# Interface swaps in a minibinder against an MXAN-0049 domain protein

## The starting design

The starting design is a helical minibinder of 85 residues, modelled against an Immunity MXAN-0049 protein domain-containing protein from unclassified Alphaproteobacteria. All structures and effects on binding described here are computed predictions, and none is a laboratory measurement.

Target sequence: MMVYAVATQSLNRKYGFVELELIRGDGDLKKVELQDPNQDDGKYMHHEHGRHWDSGRALKVNYIPKQLRRRSGRNIPDFNKFNGLFVVSDKFKSIVERLEPGVHQFIPLQIVEKGGEVLTDMWFMVVCNRLDTVDRERTTMVLHLGRCWTQSRDVPEDYWPEGFVSRGRDEKIVFNRSQIGDHHLWRDKHEATMTLVSDALAEALQNEGVTGINFFELESV

Starting binder sequence: SMLVYMYNFHRGNIDLLIYLVFEEIMALVQADENGEISGKYADYMKKVKDAYDKISKFIDENEGDLEKIKAYALKEIEKLIKKLS

Backbone model:
């Protein structure tokens, strides 16, 4: 099994510069909270390095916008982001739901033109798997304060684990297949920057012609 | 900040770094708009769009030369970060 990080194709001219914007009075992303505050077990992911929608937990929907206006761009691809929150097509949603039915949160969204005409229906997607998937023996970074994987040069030496040996240049993160199990789309508890997919989900997205997504293979055992 | 952490975490993987950092820059500008009033949103978004125009044009003109594209994109993203600070 291979593990991939995903990113948007936001630098690709094929779609133009796709700019989505808020509509005044529709939602308030500053007020968005986790659906269950007792599920917040990754404090650093919310405070220092991420947003509530980066946590791998479902959101309360009452302050989520119902519409976004397309300010620029030609065709909106299947896979997008707005304010770090995924914006996905029905096609994208159906593939994810086939592999992990009922796991992830999909919140209805309409994309509108400047004049208010609805262009298309889409979904905010919140990844709702928060897993500990990094292999602790093969990863050569520091799990800083038990919270976030960090390259040792960015961690004061007195905070390095006993017996830790710096690799001097590039340190690596390695994912563990048994810790991933049968999950296909997740956030790691201790790695704040990436949204992760299995090879099965990556293959399904590619084979079914999902637009707007890049896959970056990561080391796993 | 997330941008600094992300840059430092991924500096050994330029392919992924470029996309994640650009996404995060977009998110930070969009978060400013979320505050309802910002005289800076339009100015910041114009700078982001200018960087997009340069990078996307370079990608089109240099199709197939991935190392050249990566180097150019990283340089333009670094310029963009300076313009937004």
């Amino acid at each position: 099994m291979m593990v991939y990080a995903v990113a948007t194709q936001s630098l690709n001219r094929k779609y133009g510069f796709v700019e989505l914007e808020l509509i005044r009075g529709d939602g308030d992303l500053k007020k968005v909270e986790l659906q269950d505050p007792n599920q917040d077990d990754g404090k650093y992911m919310h405070h220092e390095h991420g947003r509530h929608w980066d946590s791998g937990r479902a959101l309360k929907v009452n302050y989520i916008p119902k519409q976004l206006r397309r300010r620029s761009g030609r065709n909106i691809p299947d896979f997008n982001k707005f304010n770090g929150l995924f914006v996905v097509s029905d096609k994208f949603k159906s593939i994810v739901e086939r592999l992990e039915p009922g796991v992830h949160q999909f919140i209805p969204l309409q994309i509108v033109e400047k004049g208010g005409e609805v262009l298309t229906d889409m979904w905010f997607m919140v990844v709702c798997n928060r897993l500990d998937t990094v292999d602790r023996e093969r990863t050569t970074m520091v799990l800083h304060l038990g919270r976030c994987w960090t390259q040792s040069r960015d961690v004061p030496e007195d905070y390095w684990p006993e017996g830790f040996v710096s690799r001097g240049r590039d340190e690596k993160i390695v994912f563990n297949r048994s810790q991933i199990g049968d999950h296909h789309l997740w956030r790691d508890k201790h790695e704040a920057t990436m949204t992760l997919v299995s090879d099965a989900l990556a293959e399904a997205l590619q084979n079914e012609g999902v637009t707007g997504i890049n896959f970056f293979e990561l080391e796993s055992v | 900040s997330m941008l600094v952490y992300m840059y430092n975490f991924h500096r050994g993987n330029i392919d992924l770094l470029i996309y994640l950092v650009f996404e995060e820059i977009m998110a930070l500008v969009q978060a400013d708009e979320n505050g309802e009033i910002s005289g800076k949103y339009a100015d910041y978004m114009k700078k982001v769009k200018d960087a997009y125009d340069k990078i996307s044009k370079f990608i089109d003109e240099n199709e197939g030369d991935l190392e050249k594209i990566k180097a150019y994109a990283l340089k333009e993203i670094e310029k963009l970060i300076k313009k937004l600070s």

Binder helix 1 lies against target His49, Trp149 and the loop from Glu191 to Met194. Helix 2 crosses target Phe216, Ala7 and Asn83, and its Glu23 forms hydrogen bonds with target Thr8 and a salt bridge with Lys81. Helix 3 follows the target loop from Leu11 to Phe17.

Each design makes one swap in the parent, meaning the best design so far, and is compared with it.

## Helices 2 and 3

The first design carries L28M, in helix 2, and is expected to make no real difference. Leucine only grazes target Arg51, and methionine does the same. Both are hydrophobic and favor helices, which may explain why they are interchangeable here. The parent keeps Leu28.

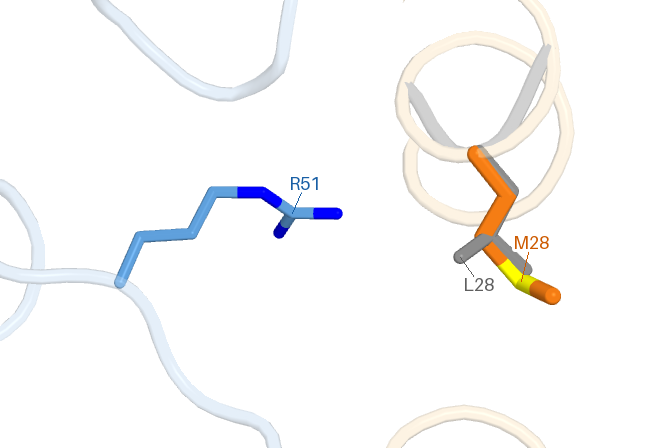
L28M beside target Arg51, with the old side chain in gray, the new one in orange and target residues in blue. Throughout, dashed lines are the polar contacts of just the one model drawn; only those that persist from model to model count as bonds in the text.

S56G, in helix 3, leaves predicted binding about level and is not kept. Serine rests against target Arg13, whereas glycine makes only glancing contact with Leu11 and Arg13. Binder Asp60 also stops leaning on Arg13, so close packing against this arginine appears dispensable in this parent.

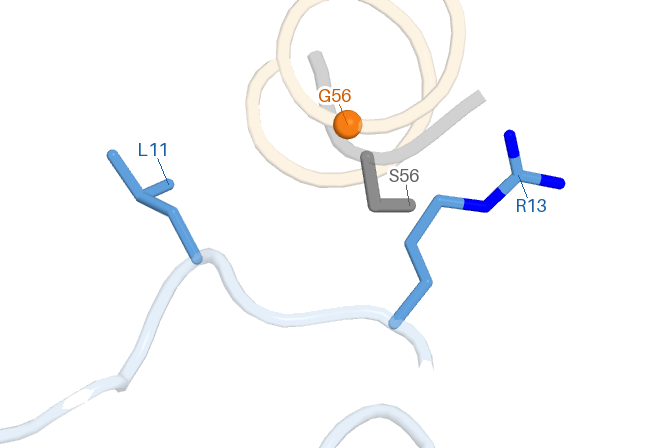
S56G with target Leu11 and Arg13.

L28P is expected to hurt severely, and the parent stands. The faint contact with target Arg51 disappears, and nearby binder Gln30 loses its contacts with target Phe82 and Asn83, including a hydrogen bond to the Asn83 backbone. Proline lacks the amide hydrogen that a helix needs, so the likely cause is a distortion of helix 2 that displaces neighboring residues.

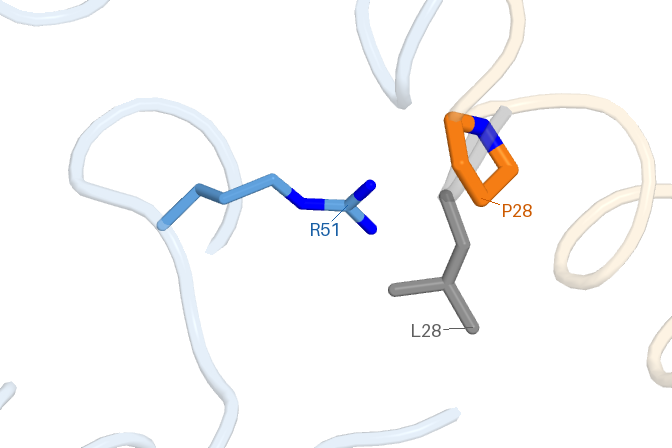
L28P with target Arg51.

## The tip of helix 1

M2F is expected to help, and this design becomes the parent. Methionine lies against target His49 and Ala192, while phenylalanine keeps both and also reaches Thr193. Elsewhere, binder Tyr5 meets target Thr150, and target Arg13 gains a hydrogen bond from binder Ser56 and a contact with Lys57. The broad, rigid ring may seat helix 1 better in this pose, although the benefit could also come from the more distant adjustments.

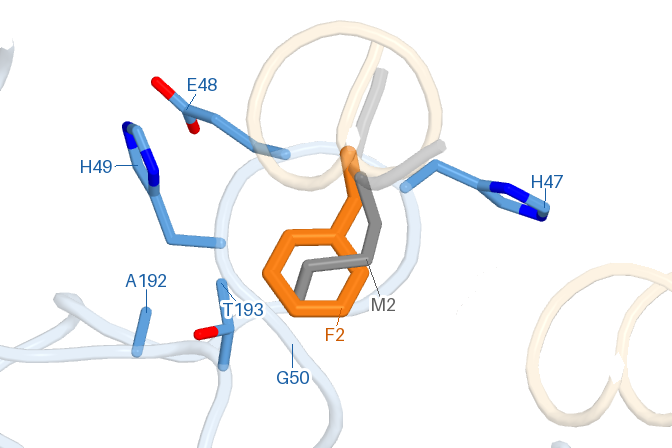
M2F with target His47, Glu48, His49, Gly50, Ala192 and Thr193.

## Helix 3 and the target loop around Arg13

With Phe2 in place, Y52K is expected to hurt and is dropped. Tyrosine nestles among target Ser10, Leu11, Gly16 and Phe17 and hydrogen-bonds to the backbone of Asn12 and Gly16. Lysine still touches Ser10 and Phe17 and bonds to the backbone of Ser10 and Gly16, but it gives up Leu11.

Binder Phe22 and Met26 also part from target Ser10 and Phe17, respectively. New polar contacts, including a salt bridge from binder Asp53 to target Arg13, do not make up the difference. The aromatic ring probably supports this loop in a way that a slender, charged chain cannot.

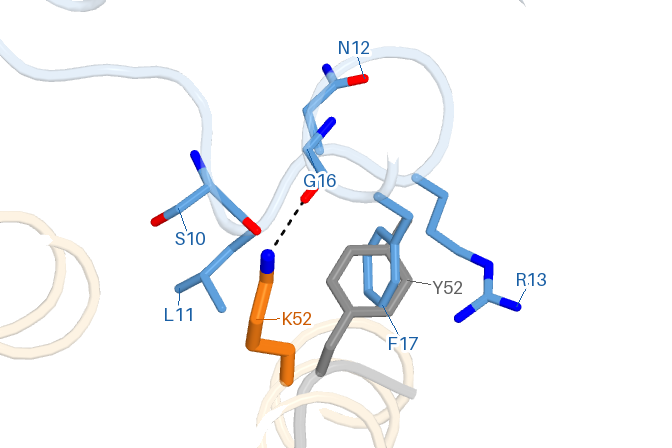
Y52K among target Ser10, Leu11, Asn12, Arg13, Gly16 and Phe17.

Little change is predicted for D60T, so Asp60 stays. Aspartate lies against target Arg13 and forms a salt bridge with it. Neutral threonine only brushes the arginine, which picks up a backbone hydrogen bond with binder Asp53. Either that bond compensates or the salt bridge contributes little, as is common for charge pairs exposed to water.

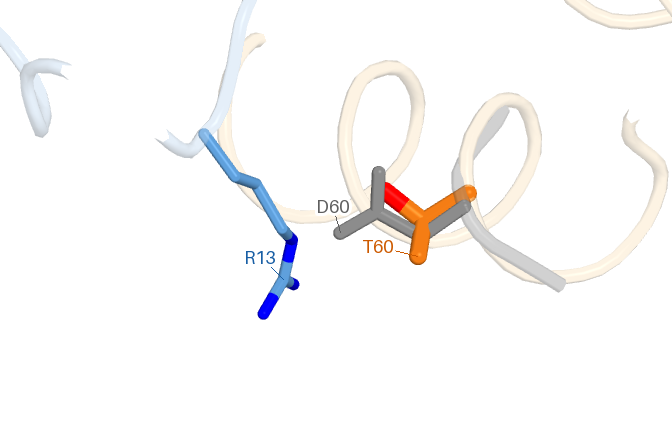
D60T beside target Arg13.

The design with S56M is expected to hurt binding, and the parent retains serine. In this parent Ser56 both touches and hydrogen-bonds to target Arg13, whereas methionine finds no lasting partner. Contacts rearrange elsewhere too: binder Tyr5 leaves target Thr150, and binder Tyr19 trades target Leu11 for Ala7. Since glycine is tolerated in the earlier parent, added bulk is a plausible cause, perhaps along with the lost hydrogen bond.

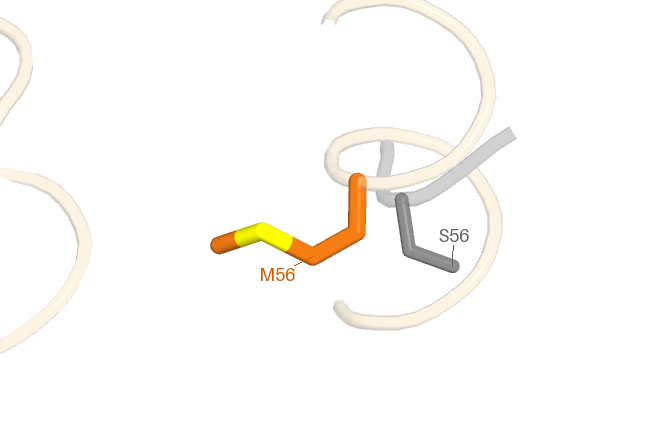
S56M, with the old binder laid onto the new pose and no target residue near enough to be drawn.

## Polar positions around helices 1 and 2

H10F, in helix 1, is expected to hurt and is not carried forward. Histidine hydrogen-bonds to target Thr193 and sits against Met194. Phenylalanine touches both but cannot form the bond. On either side, binder Phe9 loses target Trp149, and binder Arg11 loses its links to Gln151 and Asp154. The polar ring of histidine seems to hold this whole segment in register.

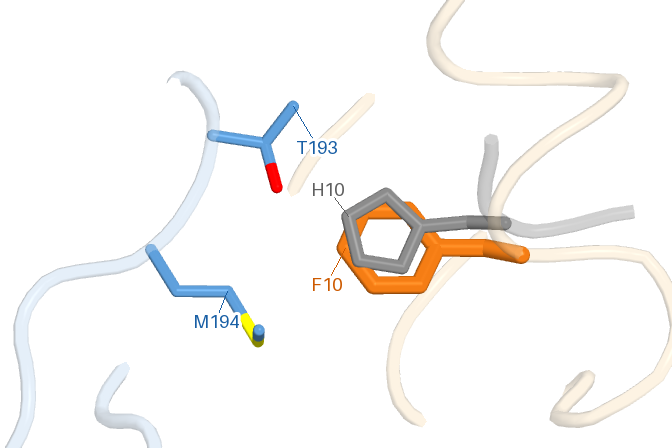
H10F with target Thr193 and Met194.

The prediction for E33G, in helix 2, is essentially neutral, and Glu33 remains. Glutamate sits near the like charge of target Glu21, while glycine has no persistent contact. Any relief from repulsion may be small, or offset by glycine's poor fit to a helix.

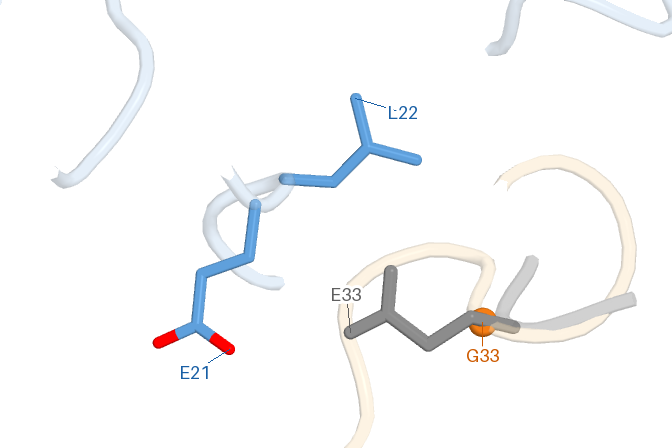
E33G near target Glu21 and Leu22.

Reversing a charge with R11D, in the loop after helix 1, is expected to hurt. Arginine hydrogen-bonds to target Gln151, pairs with Asp154 and lies against Arg153 despite their shared positive charge. Aspartate instead forms salt bridges with target Arg153 and Arg169, and binder Asn8 gains hydrogen bonds nearby. These contacts look favorable and do not readily explain the result, though arginine's reach to Gln151 and Asp154 may matter more. The parent keeps Arg11.

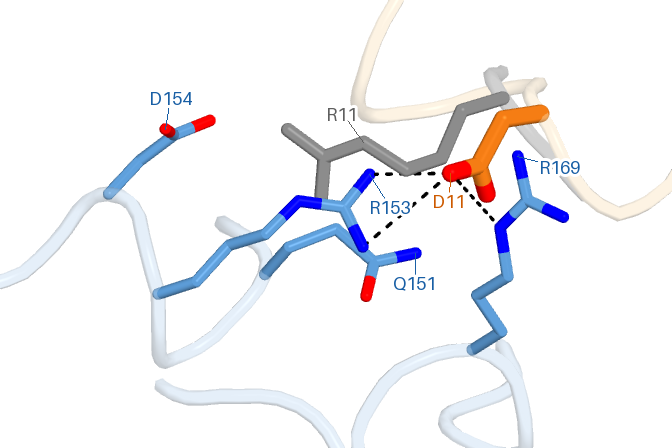
R11D with target Gln151, Arg153, Asp154 and Arg169.

## The loop after helix 2

E36M is expected to help, giving a new parent that carries both Phe2 and Met36. Glutamate has no stable contact with the target. Methionine settles against target Leu29, Lys30, Arg51 and Trp53, where a leucine, an indole ring and the hydrocarbon stems of basic side chains plausibly suit a flexible, nonpolar partner.

The binder also shifts on the target. Binder Glu33 gains a salt bridge with target Arg71, Ala31 a backbone hydrogen bond with Asn83, and Tyr19 a contact with Ala7. In exchange, binder Leu16, Glu23 and Ala27 lose their packing against target Met194, Lys81 and Asn83, respectively. The predicted gain may therefore reflect both the new patch and the new pose.

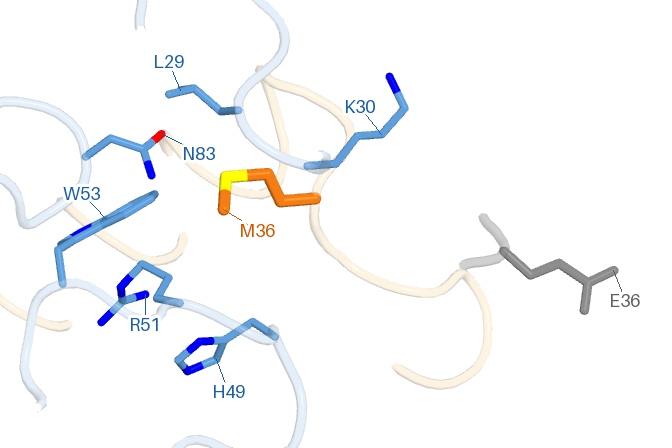
E36M with target Leu29, Lys30, His49, Arg51, Trp53 and Asn83, the old binder laid onto the new pose.

## The target loop from Met45 to Arg51

F2M restores the original residue and is expected neither to help nor to hurt, so Phe2 stays. In the shifted pose, phenylalanine contacts target Met45, His46, Ala192 and Thr193, and methionine keeps only Met45 and His46. The ring's earlier advantage thus seems to depend on context, fading once Met36 is present and the binder has moved.

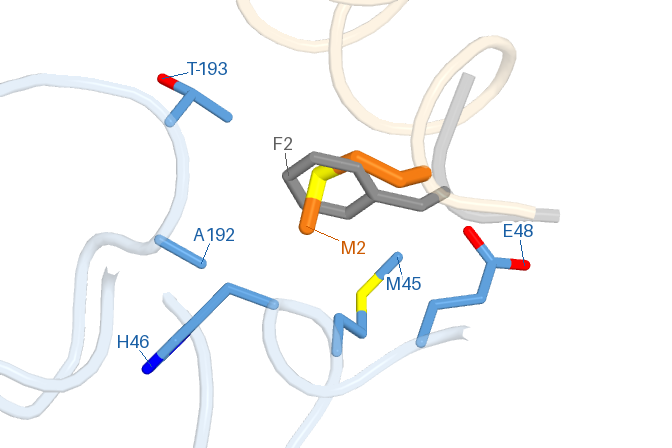
F2M with target Met45, His46, Glu48, Ala192 and Thr193.

L28I is expected to hurt, leaving the parent unchanged. Leu28 now rests against target His49, a contact that isoleucine does not sustain. Binder Tyr19 and Ile59 lose target Ala7 and Leu11, and binder Tyr52 loses a hydrogen bond to target Glu19, although other contacts form. Isoleucine branches next to the backbone and may fit this helical site less well, an inference consistent with the tolerance of methionine and the heavy cost of proline.

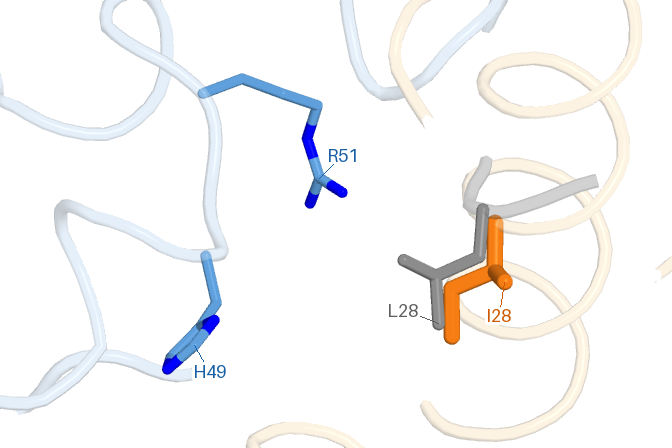
L28I with target His49 and Arg51.

## The surface around target Leu11

Shortening a helix 3 side chain with I59V has no appreciable predicted effect, and the swap is not adopted. Valine contacts target Leu11 and Arg13 just as isoleucine does, while binder Tyr44 gains a contact with target Glu48. The extra carbon of isoleucine appears unnecessary.

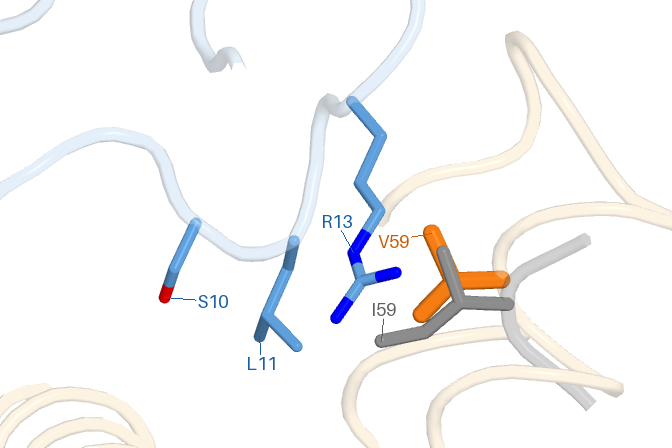
I59V with target Ser10, Leu11 and Arg13.

The design carrying Y19K, in helix 2, is expected to bind about as well as the parent, which is retained. Lysine lies against target Ala7, Leu11 and Phe216, as tyrosine does, and binder Gln30 and Tyr44 gain contacts with target Phe82 and Glu48. The hydrocarbon part of lysine can apparently stand in for the ring here, unlike at binder position 52.

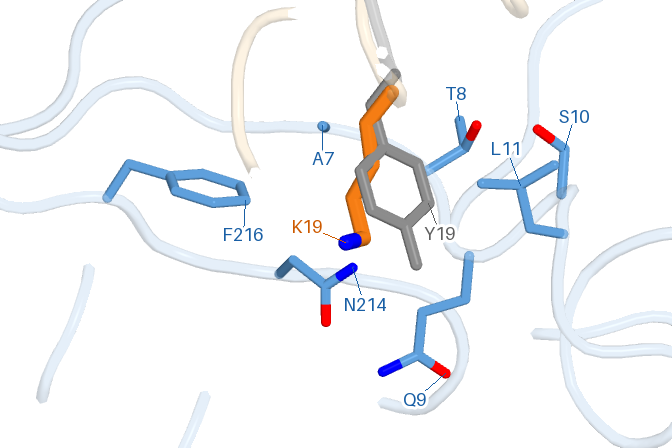
Y19K with target Ala7, Thr8, Gln9, Ser10, Leu11, Asn214 and Phe216.

## The whole interface

The best design overall combines M2F and E36M. It is predicted to bind far better than the starting design, and its interface is modelled with confidence.

Final binder sequence: SFLVYMYNFHRGNIDLLIYLVFEEIMALVQADENGMISGKYADYMKKVKDAYDKISKFIDENEGDLEKIKAYALKEIEKLIKKLS

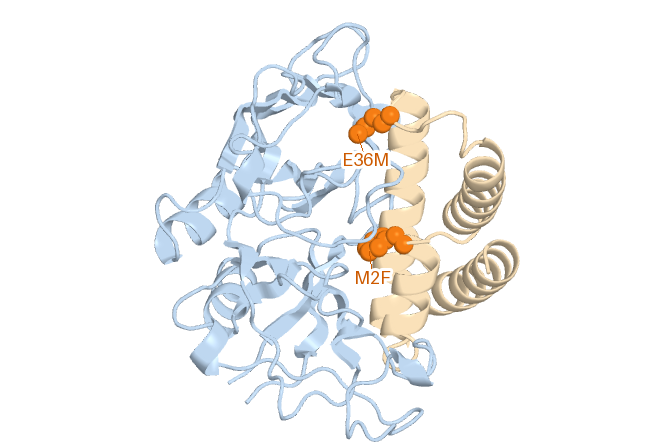
The final complex, with the target in pale blue, the binder in pale orange and the side chains changed by M2F and E36M as orange spheres.

The predictions favor a flexible, nonpolar side chain such as methionine at binder position 36, facing target Leu29 and Trp53. They also favor a hydrophobic residue at position 2, where phenylalanine leads in the starting pose and methionine matches it after the shift. Binder His10 and Arg11 supply polar links to target Thr193, Gln151 and Asp154, and each outperforms its tested replacement. Tyrosine is preferred to lysine at position 52, a small residue suits position 56, and a good helix former such as leucine suits position 28. Binder Tyr5, Phe9 and Glu23 are well engaged in both the starting and final complexes, but no swap tests them.

Binder positions 19, 33, 59 and 60 each tolerate the one swap tried, although Glu33 is tested only before it pairs with target Arg71. The predictions weigh most heavily against proline at position 28. They also disfavor isoleucine there, methionine's bulk at 56, a nonpolar ring at 10 and aspartate at 11, even though that aspartate forms new salt bridges.